The target is the cobalamin biosynthesis protein CbiX from a Deltaproteobacteria bacterium.

Target sequence: MTPATTSSPEDSPARSRRGLVILDHGARDDAANSQLAALADAIARQRPGWLVRHAHMELAEPDLDQAIDSLVRSGVSEIFVHLHFLGSGFHVRESIPELVDTARIRHPGIEIETSDPLGDDPLLADIVLARLDARTGRGENT

Starting nanobody binder, numbered sequentially: EVQLVESGGGVVQPGGSLRLSCVASRITVSKYLMAWYRQTPGNQRDWLATIDRKGKTYYADSVKGRFTVSRDNAKNTVYLQMNSLRPEDTALYYCRDMTTNYWGQGTLVTVSS

Predicted structure:
Amino acid sequence: MTPATTSSPEDSPARSRRGLVILDHGARDDAANSQLAALADAIARQRPGWLVRHAHMELAEPDLDQAIDSLVRSGVSEIFVHLHFLGSGFHVRESIPELVDTARIRHPGIEIETSDPLGDDPLLADIVLARLDARTGRGENT
Amino acid sequence: EVQLVESGGGVVQPGGSLRLSCVASRITVSKYLMAWYRQTPGNQRDWLATIDRKGKTYYADSVKGRFTVSRDNAKNTVYLQMNSLRPEDTALYYCRDMTTNYWGQGTLVTVSS
């Protein structure tokens, strides 16, 4: 396939790549922060066409700006930020919109979209029920 | 559905001024990060100016000092005041809700003698 060269030397679609940031609150505990990084790695393995980063709102690096900067340097033009939060407390409702808006202002050439917090996802009930069903249905299923 | 409708474009001489308007429906502009972009044929949209929820404004270096973004909350409208216009400002100008990623349809500005 011949690349469709226009008058621009930037005909490569490198900036059309999509990025995912897995964002949590952050912790001083390295084990907790490593768990988030492991989740991001697991997701990246299932979506090899996506560039996936983890980030922390505070208390640990990388922070959201650092993760977004890394994705932008890698040529992404669209970023989805997954809010890995089980609760929607006051600081999460107030701080995350401001943090994301700061990132939008710093990177006006890309699109940044956020999820609802993980805790608002109706699939959480399904996960709990699946765990319950595996316990209670063990030995009765054929 | 969210709609952003730009208006106020037209033909103006170099050195002239224009004021663009972006009227929003189904969102309240003071609760969102609102911005102006422009696009010339064959190029990506270029960011020009942003007004945040607190009313603070931000500008690209190429338009700083010449363009001013503002809003009128009672009219649910965002403005772009463009002064000292140059031929290179000729473009299709877009309003964008950066928070929810909606775009207007654009209004054409032509700067020529």

All structures are model-generated, and the effects on binding are predicted from them rather than measured.

Round 1 makes the substitution L33F in the binder's CDR1, where Leu33 lies against the target's helical residues Asp101, Arg104 and Ile105. With L33F included, the binder is predicted to fall far behind the incumbent, here the starting design. No reliable pose emerges, possibly because the rigid ring fits poorly against the helix.

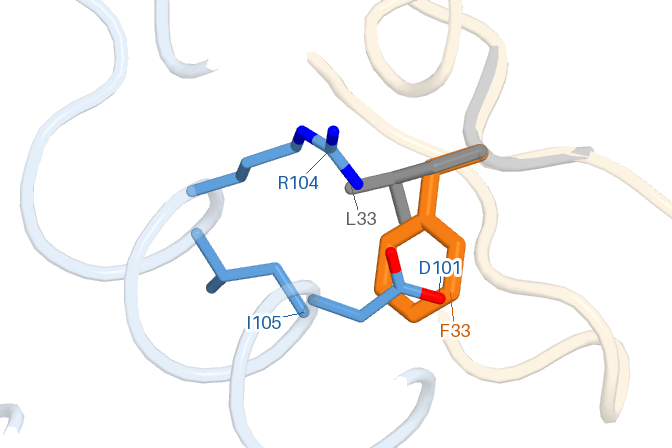
L33F, overlaid on the earlier pose near target Asp101, Arg104 and Ile105, with the old side chain gray, the new one orange and target residues blue. Throughout, dashed lines are the polar contacts of just the one model drawn; the description keeps to bonds found in a majority of the models.

Round 2 replaces the same leucine with tryptophan, L33W. The computed binding call is a large loss. The variant cannot be placed with confidence, and a still larger ring may aggravate the poor fit.

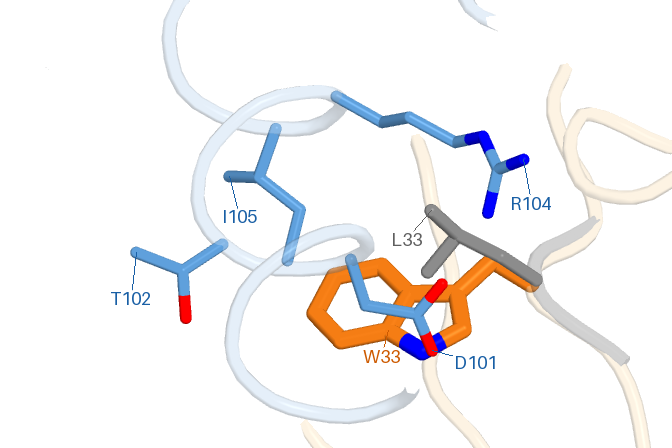
L33W, overlaid on the earlier pose near target Asp101, Thr102, Arg104 and Ile105.

Round 3 introduces D52Y in CDR2, where Asp52 only grazes target Ile105. Compared with the incumbent, this binder shows a steep drop in predicted affinity. Its pose is uncertain, and so faint an original contact does not explain the loss.

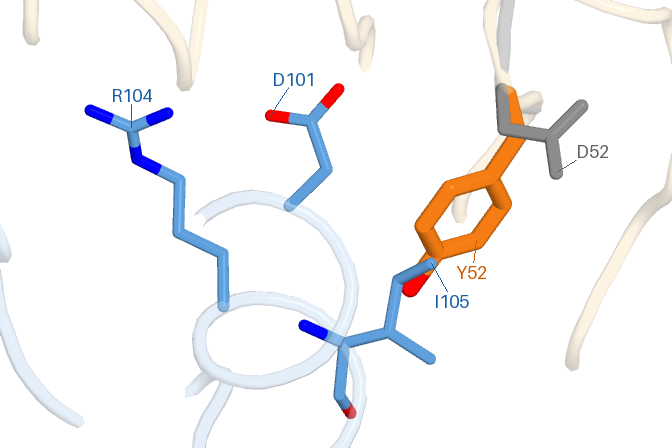
D52Y, overlaid on the earlier pose near target Asp101, Arg104 and Ile105.

Round 4 tests N101D in CDR3, where the binder's Asn101 rests against Glu111 on a target strand. With N101D present, the binder's hold is expected to loosen greatly. No dependable pose results; repulsion between the new carboxylate and Glu111 may contribute.

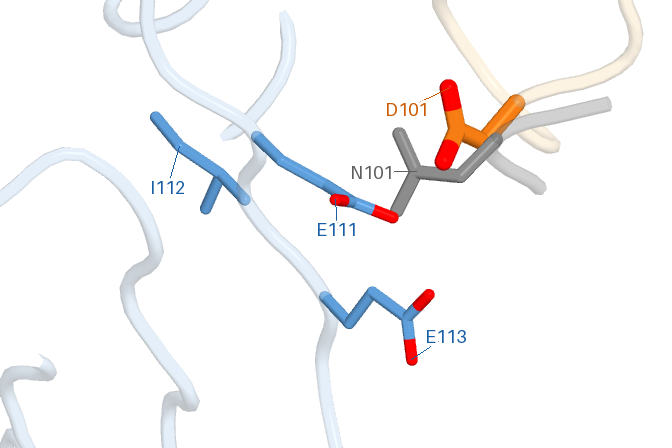
N101D, shown with target Glu111, Ile112 and Glu113.

Round 5 pairs L33Y, at the leucine facing the target helix, with T99I in CDR3, where Thr99 makes a backbone hydrogen bond to target Arg104. The variant's modelled affinity is far lower than the incumbent's. The pose is unresolved, and although another aromatic at position 33 is suspect, this round cannot separate the two substitutions.

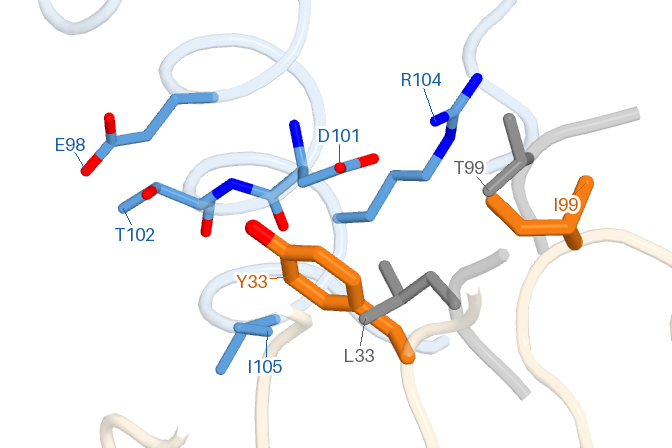
L33Y and T99I, shown with target Glu98, Asp101, Thr102, Arg104 and Ile105.

Round 6 applies T99I alone to the threonine bonded to target Arg104. Judged against the incumbent, the predicted hold is firmer, and T99I is carried forward. Ile99 keeps the backbone bond and adds packing against Arg104, whose long aliphatic stem probably suits a nonpolar neighbor. The pose shifts, and binder Arg96 gains a hydrogen bond to the backbone of target Pro108. This result points to L33Y as the liability in round 5.

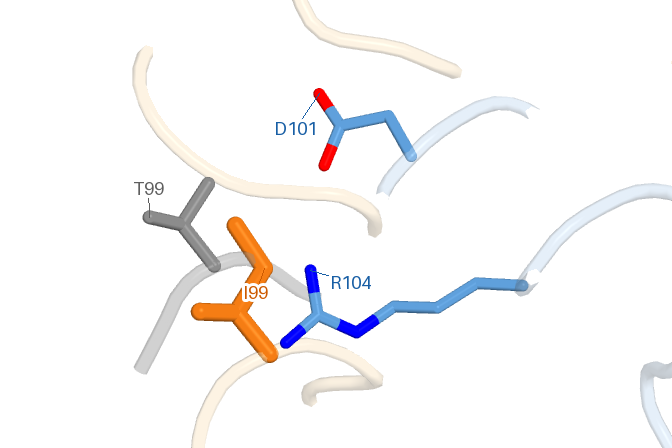
T99I, shown with target Asp101 and Arg104.

Round 7 combines L33I, at the helix-facing leucine, with R53S in CDR2. Binder Arg53 forms a salt bridge with target Asp101 while lying near the like-charged Arg104. With both substitutions, the binder is expected to underperform the incumbent severely. No credible pose is found; the lost salt bridge, the altered branching at position 33, or both could be responsible.

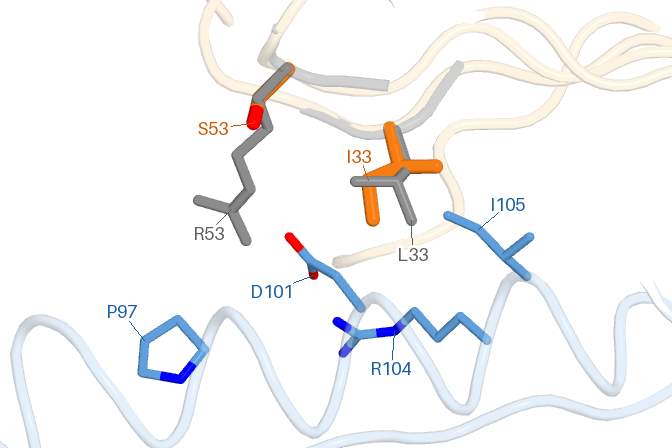
L33I and R53S, overlaid on the earlier pose near target Pro97, Asp101, Arg104 and Ile105.

Round 8 makes Y58F in CDR2, where Tyr58 leans on target Ile105. The predicted binding call is essentially no change, so the incumbent stays. Phe58 maintains that contact, and in a shifted pose the binder's framework Tyr37 packs against target Pro108. The hydroxyl appears dispensable.

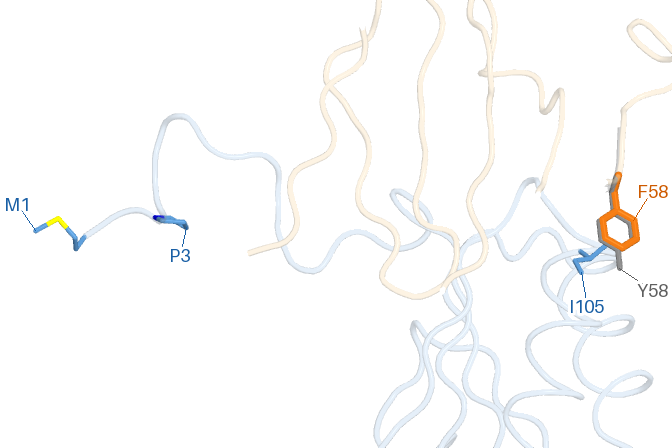
Y58F, shown with target Met1, Pro3 and Ile105.

Round 9 introduces R96K in CDR3, where Arg96 donates hydrogen bonds to the backbone of target loop residues Pro108 and Ile110. Relative to the incumbent, this binder shows a gain in computed affinity, and R96K joins T99I. The pose moves, and Lys96 forms a salt bridge with target Glu111 in place of those bonds. The shorter side chain may position its charge better for this pairing.

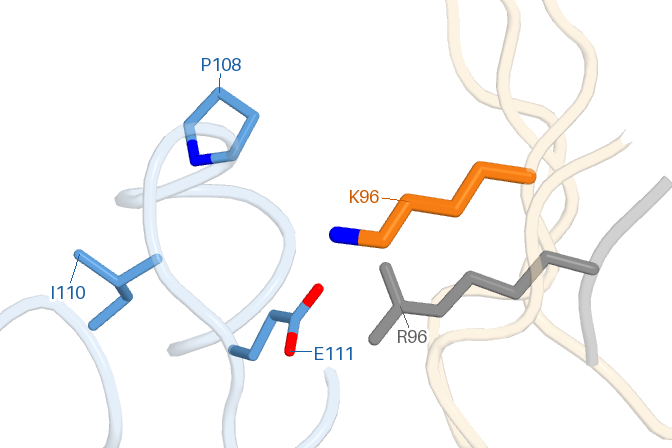
R96K, shown with target Pro108, Ile110 and Glu111.

Round 10 tests Y58R at the tyrosine resting on target Ile105. Once Y58R is present, the modelled hold weakens sharply. The variant has no well-defined pose. A flexible, charged side chain is probably a poor replacement for a ring against isoleucine.

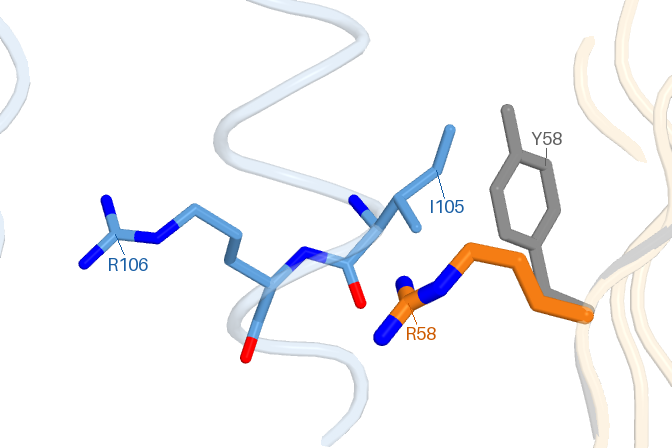
Y58R, overlaid on the earlier pose near target Ile105 and Arg106.

Round 11 combines M98L and N101K in CDR3. Met98 packs against target Arg104 and Pro108 and makes a backbone hydrogen bond to Arg104, while binder Asn101 touches target Glu111. Predicted affinity is much lower than the incumbent's. No trustworthy pose emerges; branched leucine may fit less well than flexible methionine, but neither substitution can be singled out.

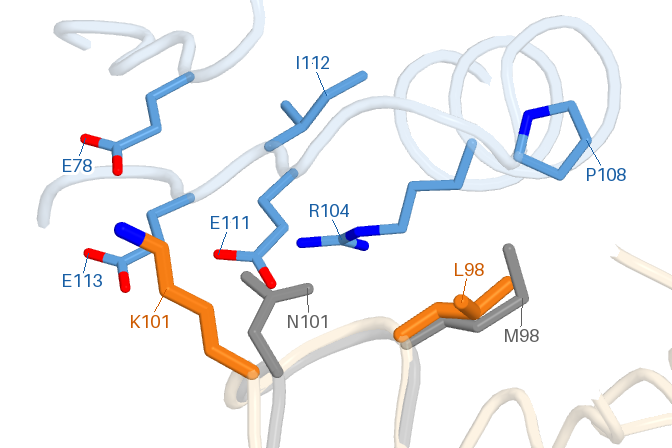
M98L and N101K, overlaid on the earlier pose near target Arg104, Pro108, Glu111 and Glu113.

Round 12 makes N101R alone, again at the asparagine beside target Glu111. Measured against the incumbent only in the model, this variant's hold is looser. In a shifted pose, Arg101 packs against Glu111 and forms a salt bridge with it, so the contacts do not explain the loss. With either charge unfavorable here, the position may prefer a compact, neutral side chain.

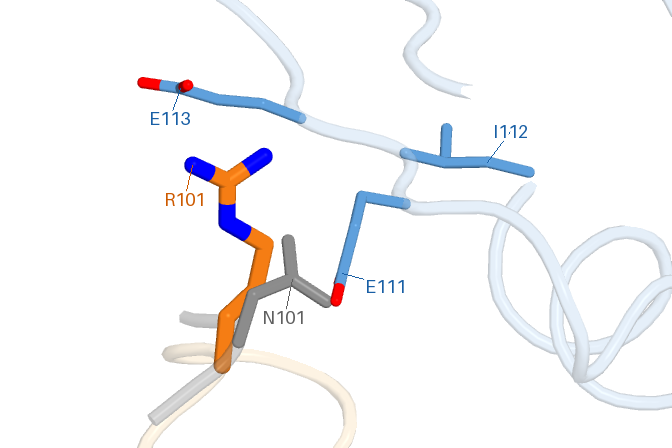
N101R, shown with target Glu111, Ile112 and Glu113.

Round 13 pairs R53S with N101Q, replacing the arginine bridged to target Asp101 and the asparagine touching target Glu111. With both included, the binder is predicted to trail the incumbent by a wide margin. Its pose is undetermined. R53S also featured in round 7, which suggests that the salt bridge matters, but the longer glutamine could equally be at fault.

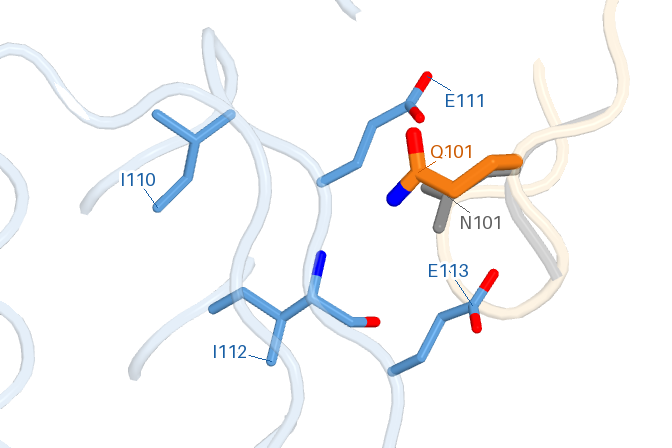
N101Q, overlaid on the earlier pose near target Ile110, Glu111, Ile112 and Glu113.

Round 14 combines Y58F and I99V. In the incumbent, Tyr58 contacts target Ile105, and Ile99 packs against target Arg104, now without its backbone bond. The computed binding call is a gain, and both substitutions are retained. Phe58 stays on Ile105, while Val99 keeps the packing and recovers the bond. As the pose shifts, binder Asn101 gains a hydrogen bond to the backbone of target Ile112, and framework Trp103 gains one to target Glu111. The smaller valine may let CDR3 settle better, though the two changes are not separated here.

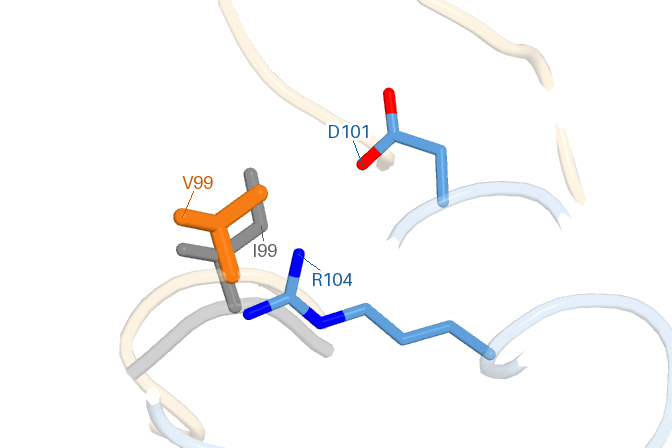
I99V, shown with target Asp101 and Arg104.

Round 15 applies F58Y, restoring the hydroxyl to the ring on target Ile105. Compared with the incumbent, predicted affinity is about the same, and Phe58 is kept. Tyr58 makes the same contact, although Val99 loses its backbone bond to target Arg104. The preceding gain therefore probably comes from I99V, without depending on that bond alone.

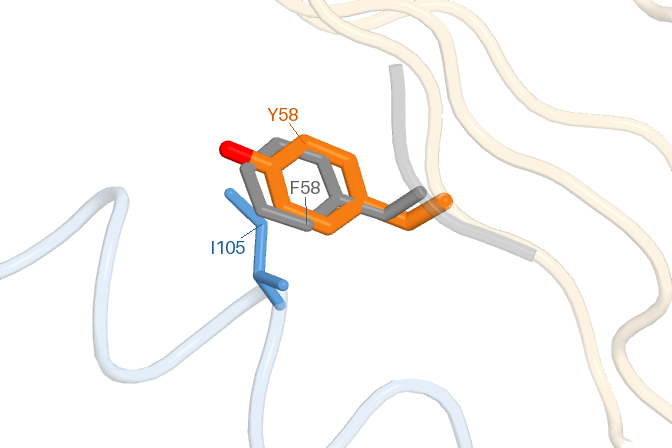
F58Y, shown with target Ile105.

The best design is that of round 14, carrying Y58F, R96K and T99V relative to the start. It is predicted to bind far better than the starting design, with moderate confidence in the modelled interface.

Final sequence: EVQLVESGGGVVQPGGSLRLSCVASRITVSKYLMAWYRQTPGNQRDWLATIDRKGKTFYADSVKGRFTVSRDNAKNTVYLQMNSLRPEDTALYYCKDMVTNYWGQGTLVTVSS

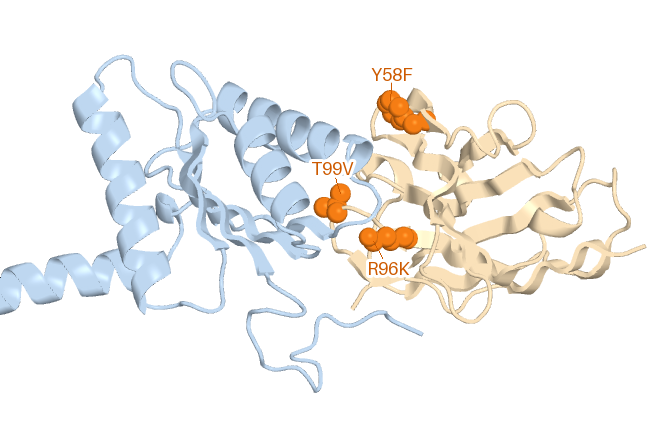
The final complex, with the target pale blue, the binder pale orange and side chains that differ from the start as orange spheres.

The predictions favor a binder that spans the target's helical face at Asp101, Arg104 and Ile105, the loop at Pro108 and the strand at Glu111. Against the helix, they favor leucine at binder position 33, either phenylalanine or tyrosine at 58, and a nonpolar, branched residue at 99, preferably valine. At the strand, they favor lysine at 96 to pair with Glu111 and asparagine at 101, with Trp103 adding a hydrogen bond.

Binder Tyr37, Trp47 and Met98 engage target Pro108, and Arg53 pairs with target Asp101. These seem worth keeping, although the first two are never varied and the others change only alongside a second substitution. The predictions disfavor aromatics at binder position 33, tyrosine at 52, arginine at 58 and charged residues at 101, even one that adds a salt bridge.